# Nanobody variants against a Bacillota 4Fe-4S Mo/W bis-MGD-type domain-containing protein

Target sequence, possibly one domain of the protein: MMEKELICVNCPVGCRLTAVIEDGRVISVEGNRCPRGKAYAETECIRPMRILTTTVRITGGIHRVLPVITTAEIPLDRMADAMKLIRTVTVKAPVAAGEVIIRNLLDTGVDLAASRSMDAV

Starting nanobody, numbered sequentially along the chain: QVQLQESGGGLVQPGGSLRLSCAASGFTISEYSISWVRQAPGEGREWVSTISSGDGDPYYADSVKGRFTIARDNVKNTLYLLMDSLKSDDTAVYYCARVGVRKDARQYWGQGTQVTVSS

This is the structural model for those sequences.
Amino acid sequence: MMEKELICVNCPVGCRLTAVIEDGRVISVEGNRCPRGKAYAETECIRPMRILTTTVRITGGIHRVLPVITTAEIPLDRMADAMKLIRTVTVKAPVAAGEVIIRNLLDTGVDLAASRSMDAV
Amino acid sequence: QVQLQESGGGLVQPGGSLRLSCAASGFTISEYSISWVRQAPGEGREWVSTISSGDGDPYYADSVKGRFTIARDNVKNTLYLLMDSLKSDDTAVYYCARVGVRKDARQYWGQGTQVTVSS
């Protein structure tokens, strides 16, 4: 049995949460003021999820890199591998903001999309 | 039509070596990023390595770095995974997969080749 303390990030209140973990599962959460704090603790203690923002290589535009963002959160423990995979890809301008660059990144079910456009030159 | 065919799997002792092959047809292998992905029984898929389009820069998951080498033969249109210092937790079906990019976003997978590391 293990206890973890964390701060809820779902609202400005910043509830101090205590989660009890047994056998790789959260069995209780205390300190939350709403259901979102409990759900947050349950996920964060087991497998935290994050949005990935980075760049991908691009040719034929005014810059050599294009800002990209995942369309949903992916597991934090997959971030390093995702960065490595993204570096393997080069795209060619033009690219429209919102355009999917890589589908199903690392089999997460989550896409990587352009967060800005870039015109061809 | 795009096809990928893996081969070279087998039974090997811990500490042993294997070379996997992925023969590609229907596309030029150097024009795409191509990955090795493995799946152990009862587990999800685990990314192993990718070789980049064009320049062929290799990338590895931390679990295999220093032990595995990805290579590409553009003349034979074939991808390789050279596996050294094999451990029991490397036991899995190994797939090669073409990374889906933009309008060519469809992923293509081979049928897989079994690697078993046991004493």
């Amino acid at each position: 049995m293990m206890e973890k303390e964390l701060i809820c990030v779902n609202c400005p209140v910043g509830c101090r949460l205590t989660a009890v973990i047994e056998d790789g599962r959260v069995i209780s959460v205390e300190g939350n003021r709403c259901p979102r704090g409990k759900a947050y603790a349950e996920t964060e203690c087991i497998r935290p999820m994050r949005i990935l923002t980075t760049t991908v290589r691009i040719t034929g535009g005014i810059h050599r890199v294009l800002p990209v963002i995942t369309t949903a959160e992916i597991p934090l423990d997959r971030m390093a591998d995702a960065m490595k995979l993204i570096r393997t890809v080069t795209v060619k301008a033009p690219v429209a903001a919102g355009e999917v660059i890589i589908r199903n990144l690392l089999d997460t079910g989550v896409d990587l999309a352009a967060s800005r456009s870039m015109d061809a030159v | 039509q795009v096809q990928l065919q893996e081969s070279g799997g087998g039974l090997v002792q811990p500490g042993g070596s294997l070379r996997l092959s992925c023969a590609a047809s229907g596309f030029t292998i150097s024009e795409y990023s191509i990955s090795w992905v493995r799946q152990a029984p009862g587990e999800g898929r685990e990314w192993v390595s990718t070789i980049s389009s064009g320049d062929g820069d290799p990338y590895y998951a931390d679990s295999v770095k220093g032990r595995f080498t990805i290579a590409r033969d553009n003349v034979k249109n074939t991808l390789y995974l050279l596996m050294d210092s094999l451990k029991s937790d490397d036991t899995a079906v190994y797939y090669c997969a073409r990374v889906g990019v933009r309008k060519d976003a469809r992923q293509y997978w081979g049928q897989g080749t079994q690697v078993t590391v046991s004493s």

All structures and binding outcomes described here were computed predictions, not measurements.

## p.Ser52Thr and p.Tyr59Pro

In CDR2 of the starting nanobody, the initial reference, Ser52 rested on target Thr88, and Tyr59 lay across the target's helical residues Lys84, Arg87 and Thr88. Replacing both was predicted to destabilize the complex. The mutant had no reliable pose. Proline may have removed helix contacts or distorted the backbone, but neither edit was tested alone.

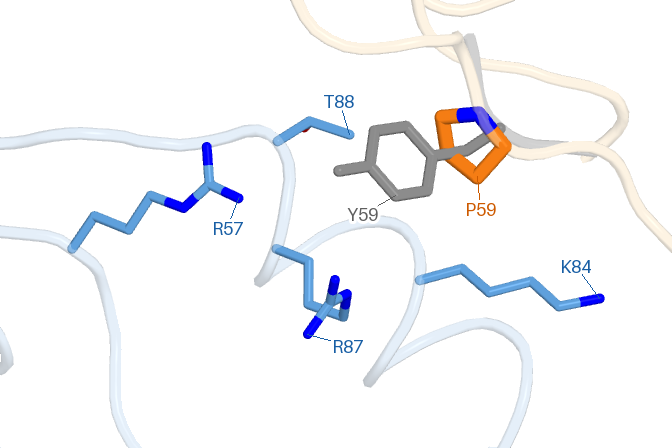
The p.Tyr59Pro edit beside target Lys84, Arg87 and Thr88, with the old side chain gray, the new one orange and target residues blue. Here and below, any dashes link polar atoms that lie close in one sampled model; a bond that most other predictions lack is treated as absent in the text.

## p.Thr50Leu and p.Val101Ile

Binder Thr50 in CDR2 contacted target Leu85 and Thr88, while Val101 in CDR3 met target Val89. The mutant enlarging both was predicted to destabilize the complex. Its contacts were uncertain, although crowding at either site was plausible.

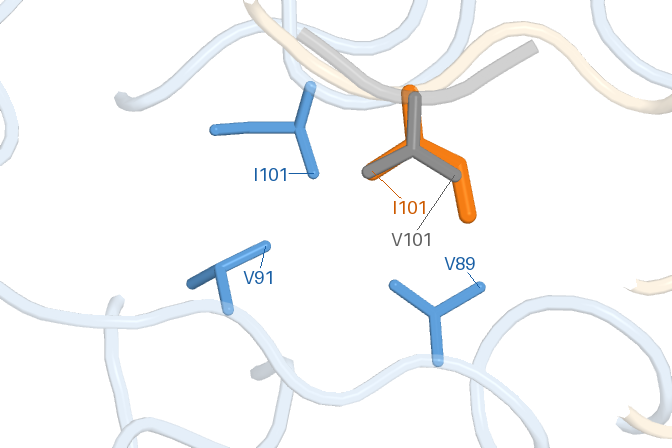
The p.Val101Ile edit with target Val89, Val91 and Ile101.

## p.Ser35Leu and p.Arg102Lys

Ser35 in CDR1 only grazed target Leu85. Arg102 in CDR3 engaged the target extensively: it lay against Val91 and Ile101, hydrogen-bonded to the Lys92 and Pro94 backbones, formed a salt bridge with Glu99 and paired backbones with Ile101. Together, the edits were predicted to destabilize the complex severely. No dependable pose emerged. Lysine kept the charge but probably could not reproduce arginine's branched hydrogen bonding, though binder Leu35 may also have contributed.

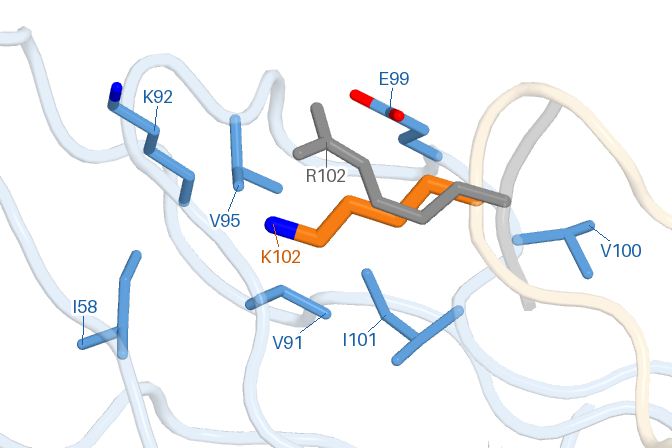
The p.Arg102Lys edit, overlaid on the reference pose, near target Lys92, Glu99 and Ile101.

## p.Gly100Arg and p.Arg102Thr

This mutant moved arginine from CDR3 position 102, with its polar network, to position 100, where glycine lightly touched target Ile101, Ile102 and Arg103. Strong destabilization was predicted. The nanobody could not be placed confidently. An arginine elsewhere in the loop apparently was no substitute, and might have been repelled by target Arg103.

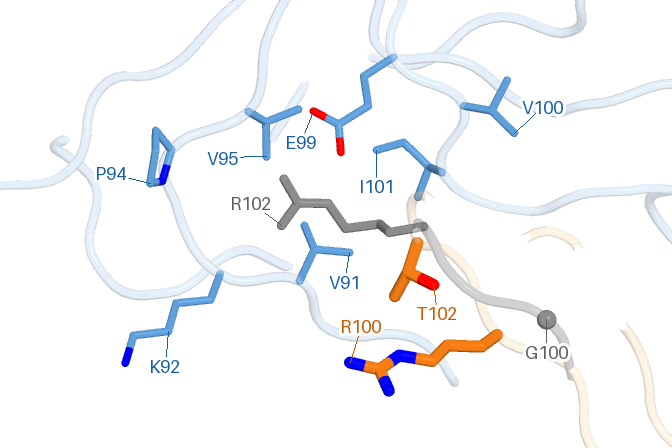
The p.Gly100Arg and p.Arg102Thr edits, overlaid on the reference pose, with target Lys92, Glu99 and Ile101.

## p.Ala105Leu

Ala105 in CDR3 sat against target Arg103. Leucine here was predicted to stabilize the complex substantially, and this mutant became the reference. Leu105 kept that contact and also reached target Val100, so it probably covered nonpolar surface beyond alanine's reach. Nearby, binder Arg102 traded packing against target Val91 for Glu99, and binder Gln107 settled against target Asn104.

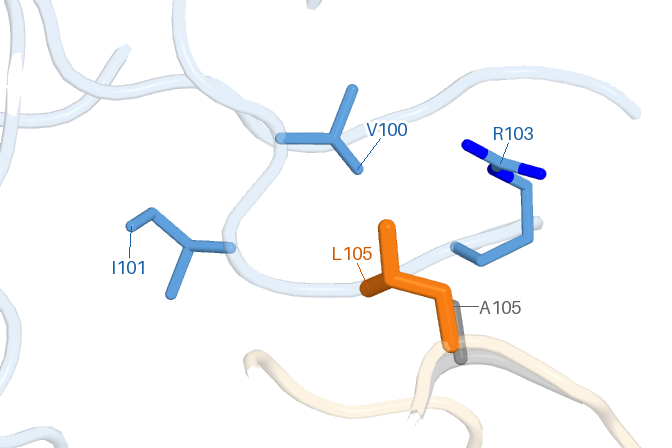
The p.Ala105Leu edit with target Val100, Ile101 and Arg103.

## p.Ser52His and p.Val101Ile

Binder Ser52 and Val101 touched neighboring target residues, Thr88 and Val89 respectively. Against the new reference, this pair of edits was predicted to destabilize the complex greatly. No trustworthy contacts could be assigned. Histidine may have been too bulky beside the helix, or isoleucine, present in an earlier unfavorable pair, may have fitted poorly.

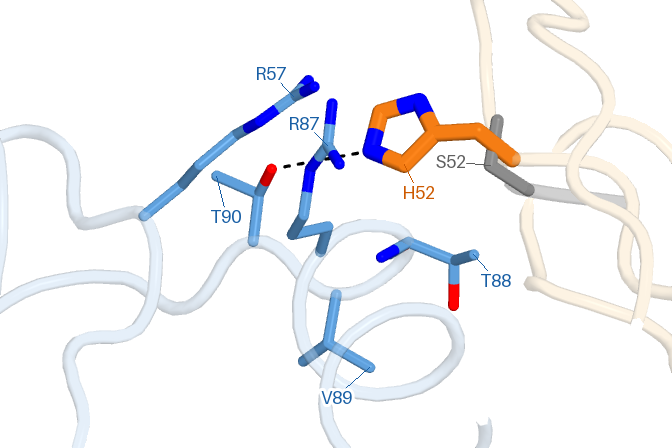
The p.Ser52His edit near target Arg87, Thr88 and Val89.

## p.Ser33Leu

Ser33 in CDR1 hydrogen-bonded to both the backbone and the side chain of target Thr88. Its replacement was predicted to destabilize the complex markedly. Leucine merely brushed target Thr88 and Val89. Binder Tyr59 also lost contact with target Arg87, and the binder's Tyr60 backbone lost its hydrogen bond to target Lys84. The small polar serine thus seemed to help seat the nanobody along the helix.

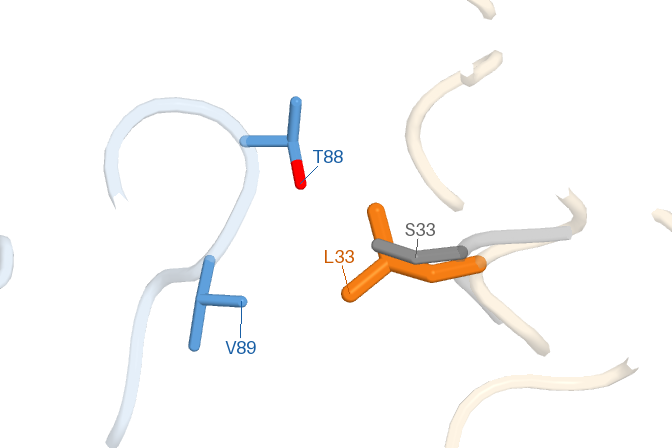
The p.Ser33Leu edit beside target Thr88 and Val89.

## p.Gly100His

In this reference, binder Gly100 made a backbone-to-backbone hydrogen bond with target Arg103. Introducing histidine was predicted to destabilize the complex sharply. The resulting pose was unreliable, but such close backbone pairing may have left no room for a large side chain.

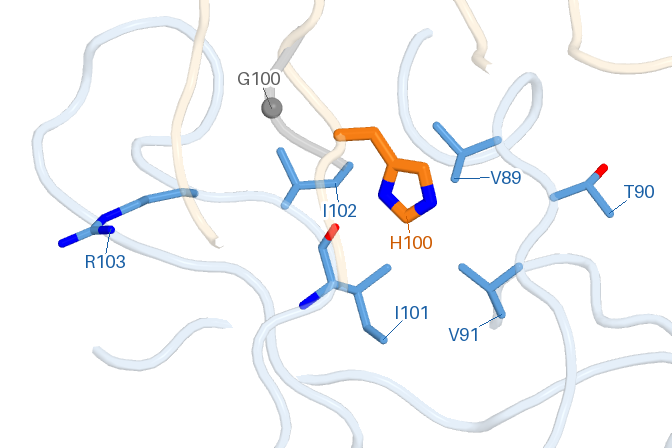
The p.Gly100His edit with target Ile101, Ile102 and Arg103.

## p.Leu105Phe

Binder Leu105 lay against target Val100 and Arg103. The prediction for phenylalanine was a much less stable complex, with no convincing pose. Since leucine also outperformed alanine, the site seemed to suit a medium aliphatic side chain better than a methyl group or a rigid ring.

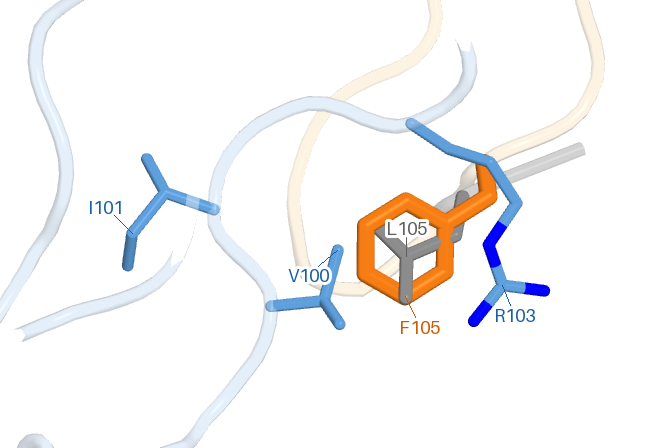
The p.Leu105Phe edit near target Val100, Ile101 and Arg103.

## p.Val101Thr

This edit exchanged a methyl group for a hydroxyl on binder Val101, which contacted target Val89. It was predicted to destabilize the complex strongly. The new contacts were unresolved. Because the two side chains are similar in shape, the likely cost was burying a polar group against nonpolar surface.

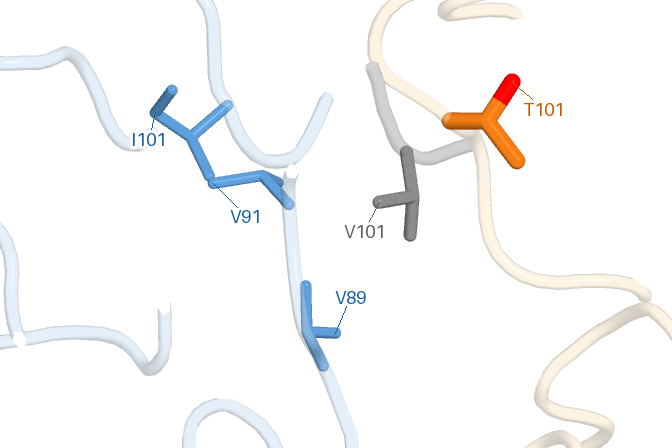
The p.Val101Thr edit, overlaid on the reference pose, with target Val89, Val91 and Ile101.

## p.Val101Thr and p.Leu105Ala

Both edits altered nonpolar CDR3 residues: Val101 against target Val89, and Leu105 against target Val100 and Arg103. A large destabilization was predicted, and no reliable arrangement was found. This agreed with the single edits, which had favored valine over threonine and leucine over alanine.

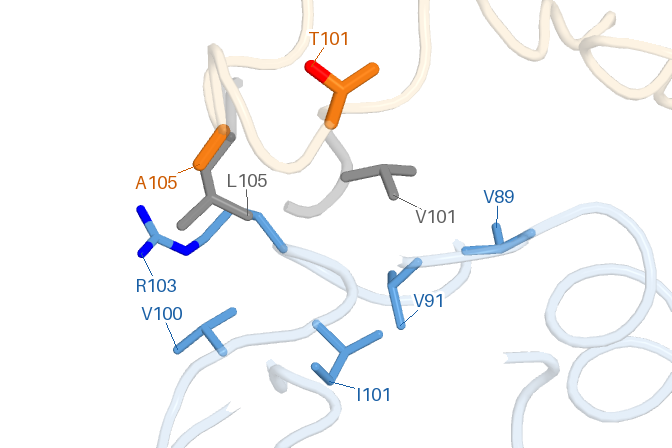
The p.Val101Thr and p.Leu105Ala edits, overlaid on the reference pose, near target Val89, Val100 and Arg103.

## p.Thr50Arg and p.Ser53Val

In CDR2, Thr50 rested against target Leu85 and Thr88, while Ser53 scarcely reached the latter. The mutant was predicted to destabilize the complex severely. Its placement was uncertain. A long cationic arginine may have fitted badly near target Lys84 and Arg87, but the valine's share was unknown.

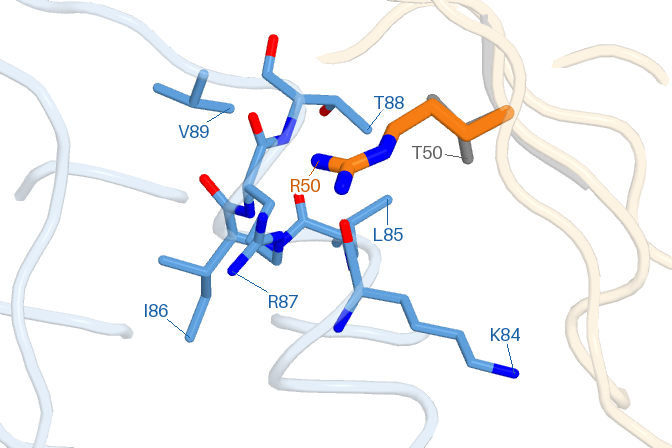
The p.Thr50Arg edit, overlaid on the reference pose, beside target Lys84, Leu85, Arg87 and Thr88.

## p.Ser35Tyr and p.Tyr59Asp

Binder Ser35 made marginal contact with target Leu85, and binder Tyr59 covered target Lys84, Arg87 and Thr88. Changing both was predicted to destabilize the complex greatly. Asp59 still touched target Lys84 and formed a salt bridge with Arg87, but lost Thr88, and binder Tyr35 found no steady partner. Binder Lys65 came near the like-charged target Lys84, and binder Ser33 lost its bond to the target Thr88 side chain. Reduced packing, repulsion or the new tyrosine's bulk may have outweighed the salt bridge.

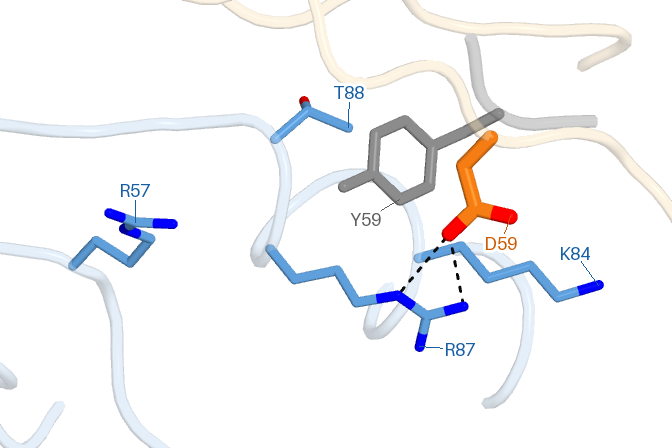
The p.Tyr59Asp edit with target Lys84, Arg87 and Thr88.

## p.Ser52Ala and p.Tyr59Glu

Binder Ser52 and Tyr59 both contacted target Thr88, with the tyrosine extending over Lys84 and Arg87. These edits were predicted to stabilize the complex, and the mutant, still carrying Leu105, became the reference. Ala52 retained its contact. Glu59 formed a salt bridge with target Arg87 while touching both Lys84 and Thr88, although binder Ser33 again lost its bond to the target Thr88 side chain. Glutamate's extra length over aspartate may have allowed charge pairing and packing together, but neither edit could be credited separately.

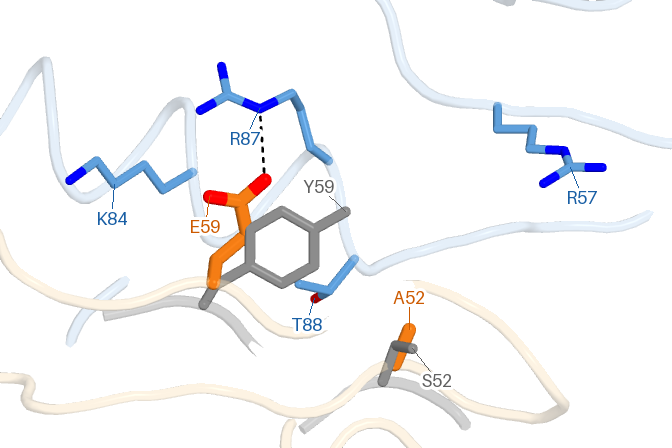
The p.Ser52Ala and p.Tyr59Glu edits beside target Lys84, Arg87 and Thr88.

## p.Arg102Leu

Binder Arg102 now lay against target Val95, Glu99 and Ile101, with its salt bridge and hydrogen bonds intact. Leucine was predicted to destabilize the complex. It contacted those residues plus target Val91 and kept the backbone pairing with Ile101, but lost the Glu99 salt bridge and the bonds to Lys92 and Pro94. Nonpolar packing apparently could not make up for these polar interactions.

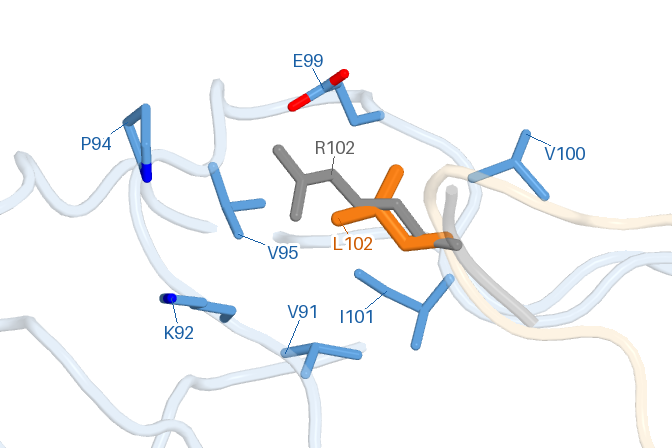
The p.Arg102Leu edit among target Val91, Lys92, Pro94, Val95, Glu99 and Ile101.

## p.Glu59Thr and p.Val101Thr

Binder Glu59 paired with target Arg87 and touched Lys84 and Thr88, while binder Val101 met target Val89. Threonine at both positions was predicted to destabilize the complex strongly, leaving no credible pose. The p.Val101Thr edit had been very costly alone, so any added penalty from removing the acid was unclear.

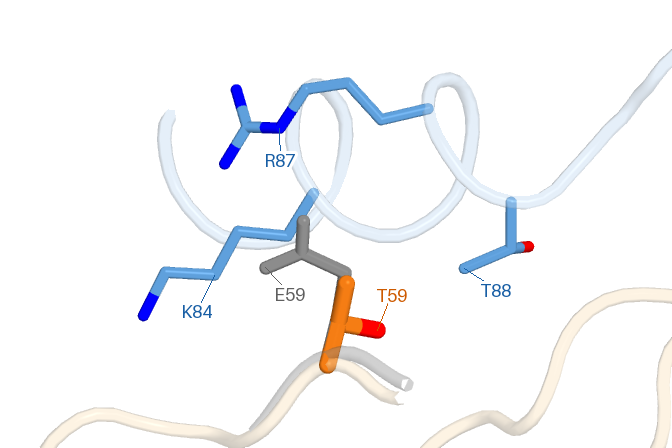
The p.Glu59Thr edit, overlaid on the reference pose, with target Lys84, Arg87 and Thr88.

## The design carrying p.Ser52Ala, p.Tyr59Glu and p.Ala105Leu

The best design overall carried these three edits, which together were predicted to stabilize the complex greatly relative to the start. Its interface was modelled with moderate confidence.

Final sequence: QVQLQESGGGLVQPGGSLRLSCAASGFTISEYSISWVRQAPGEGREWVSTIASGDGDPEYADSVKGRFTIARDNVKNTLYLLMDSLKSDDTAVYYCARVGVRKDLRQYWGQGTQVTVSS

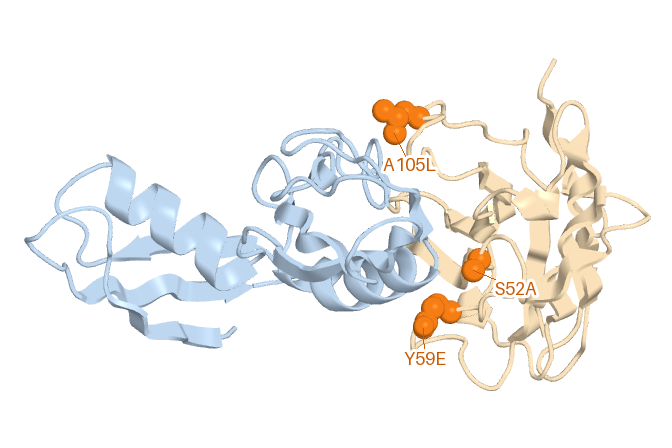
The whole final complex, with the target pale blue, the binder pale orange and the side chains changed from the start as orange spheres.

## What the predictions favored for this target

In CDR3, the predictions favored Gly100 for backbone pairing with target Arg103, nonpolar Val101 against target Val89, and aliphatic Leu105 over target Val100 and Arg103. Binder position 102 favored arginine, which joined target Glu99 to the Lys92 and Pro94 backbones.

Along the target helix, they favored small binder residues around Thr88 (Ser33, Thr50 and Ala52), together with binder Glu59 reaching target Arg87. The framework supplied contacts that no edit tested: Arg45 with target Asp107, Trp47 with target Asp81, Lys84 and Leu106, and Tyr60 and Asp62 with target Lys84. The hydrogen bond from binder Gln107 to target Asn104 was likewise untested.

Single edits argued against leucine at binder positions 33 and 102, histidine at 100, threonine at 101 and phenylalanine at 105. Larger residues at 35, 50, 52 and 53, isoleucine at 101, and proline, aspartate or threonine at 59 were disfavored only in pairs, so the case for avoiding each was weaker.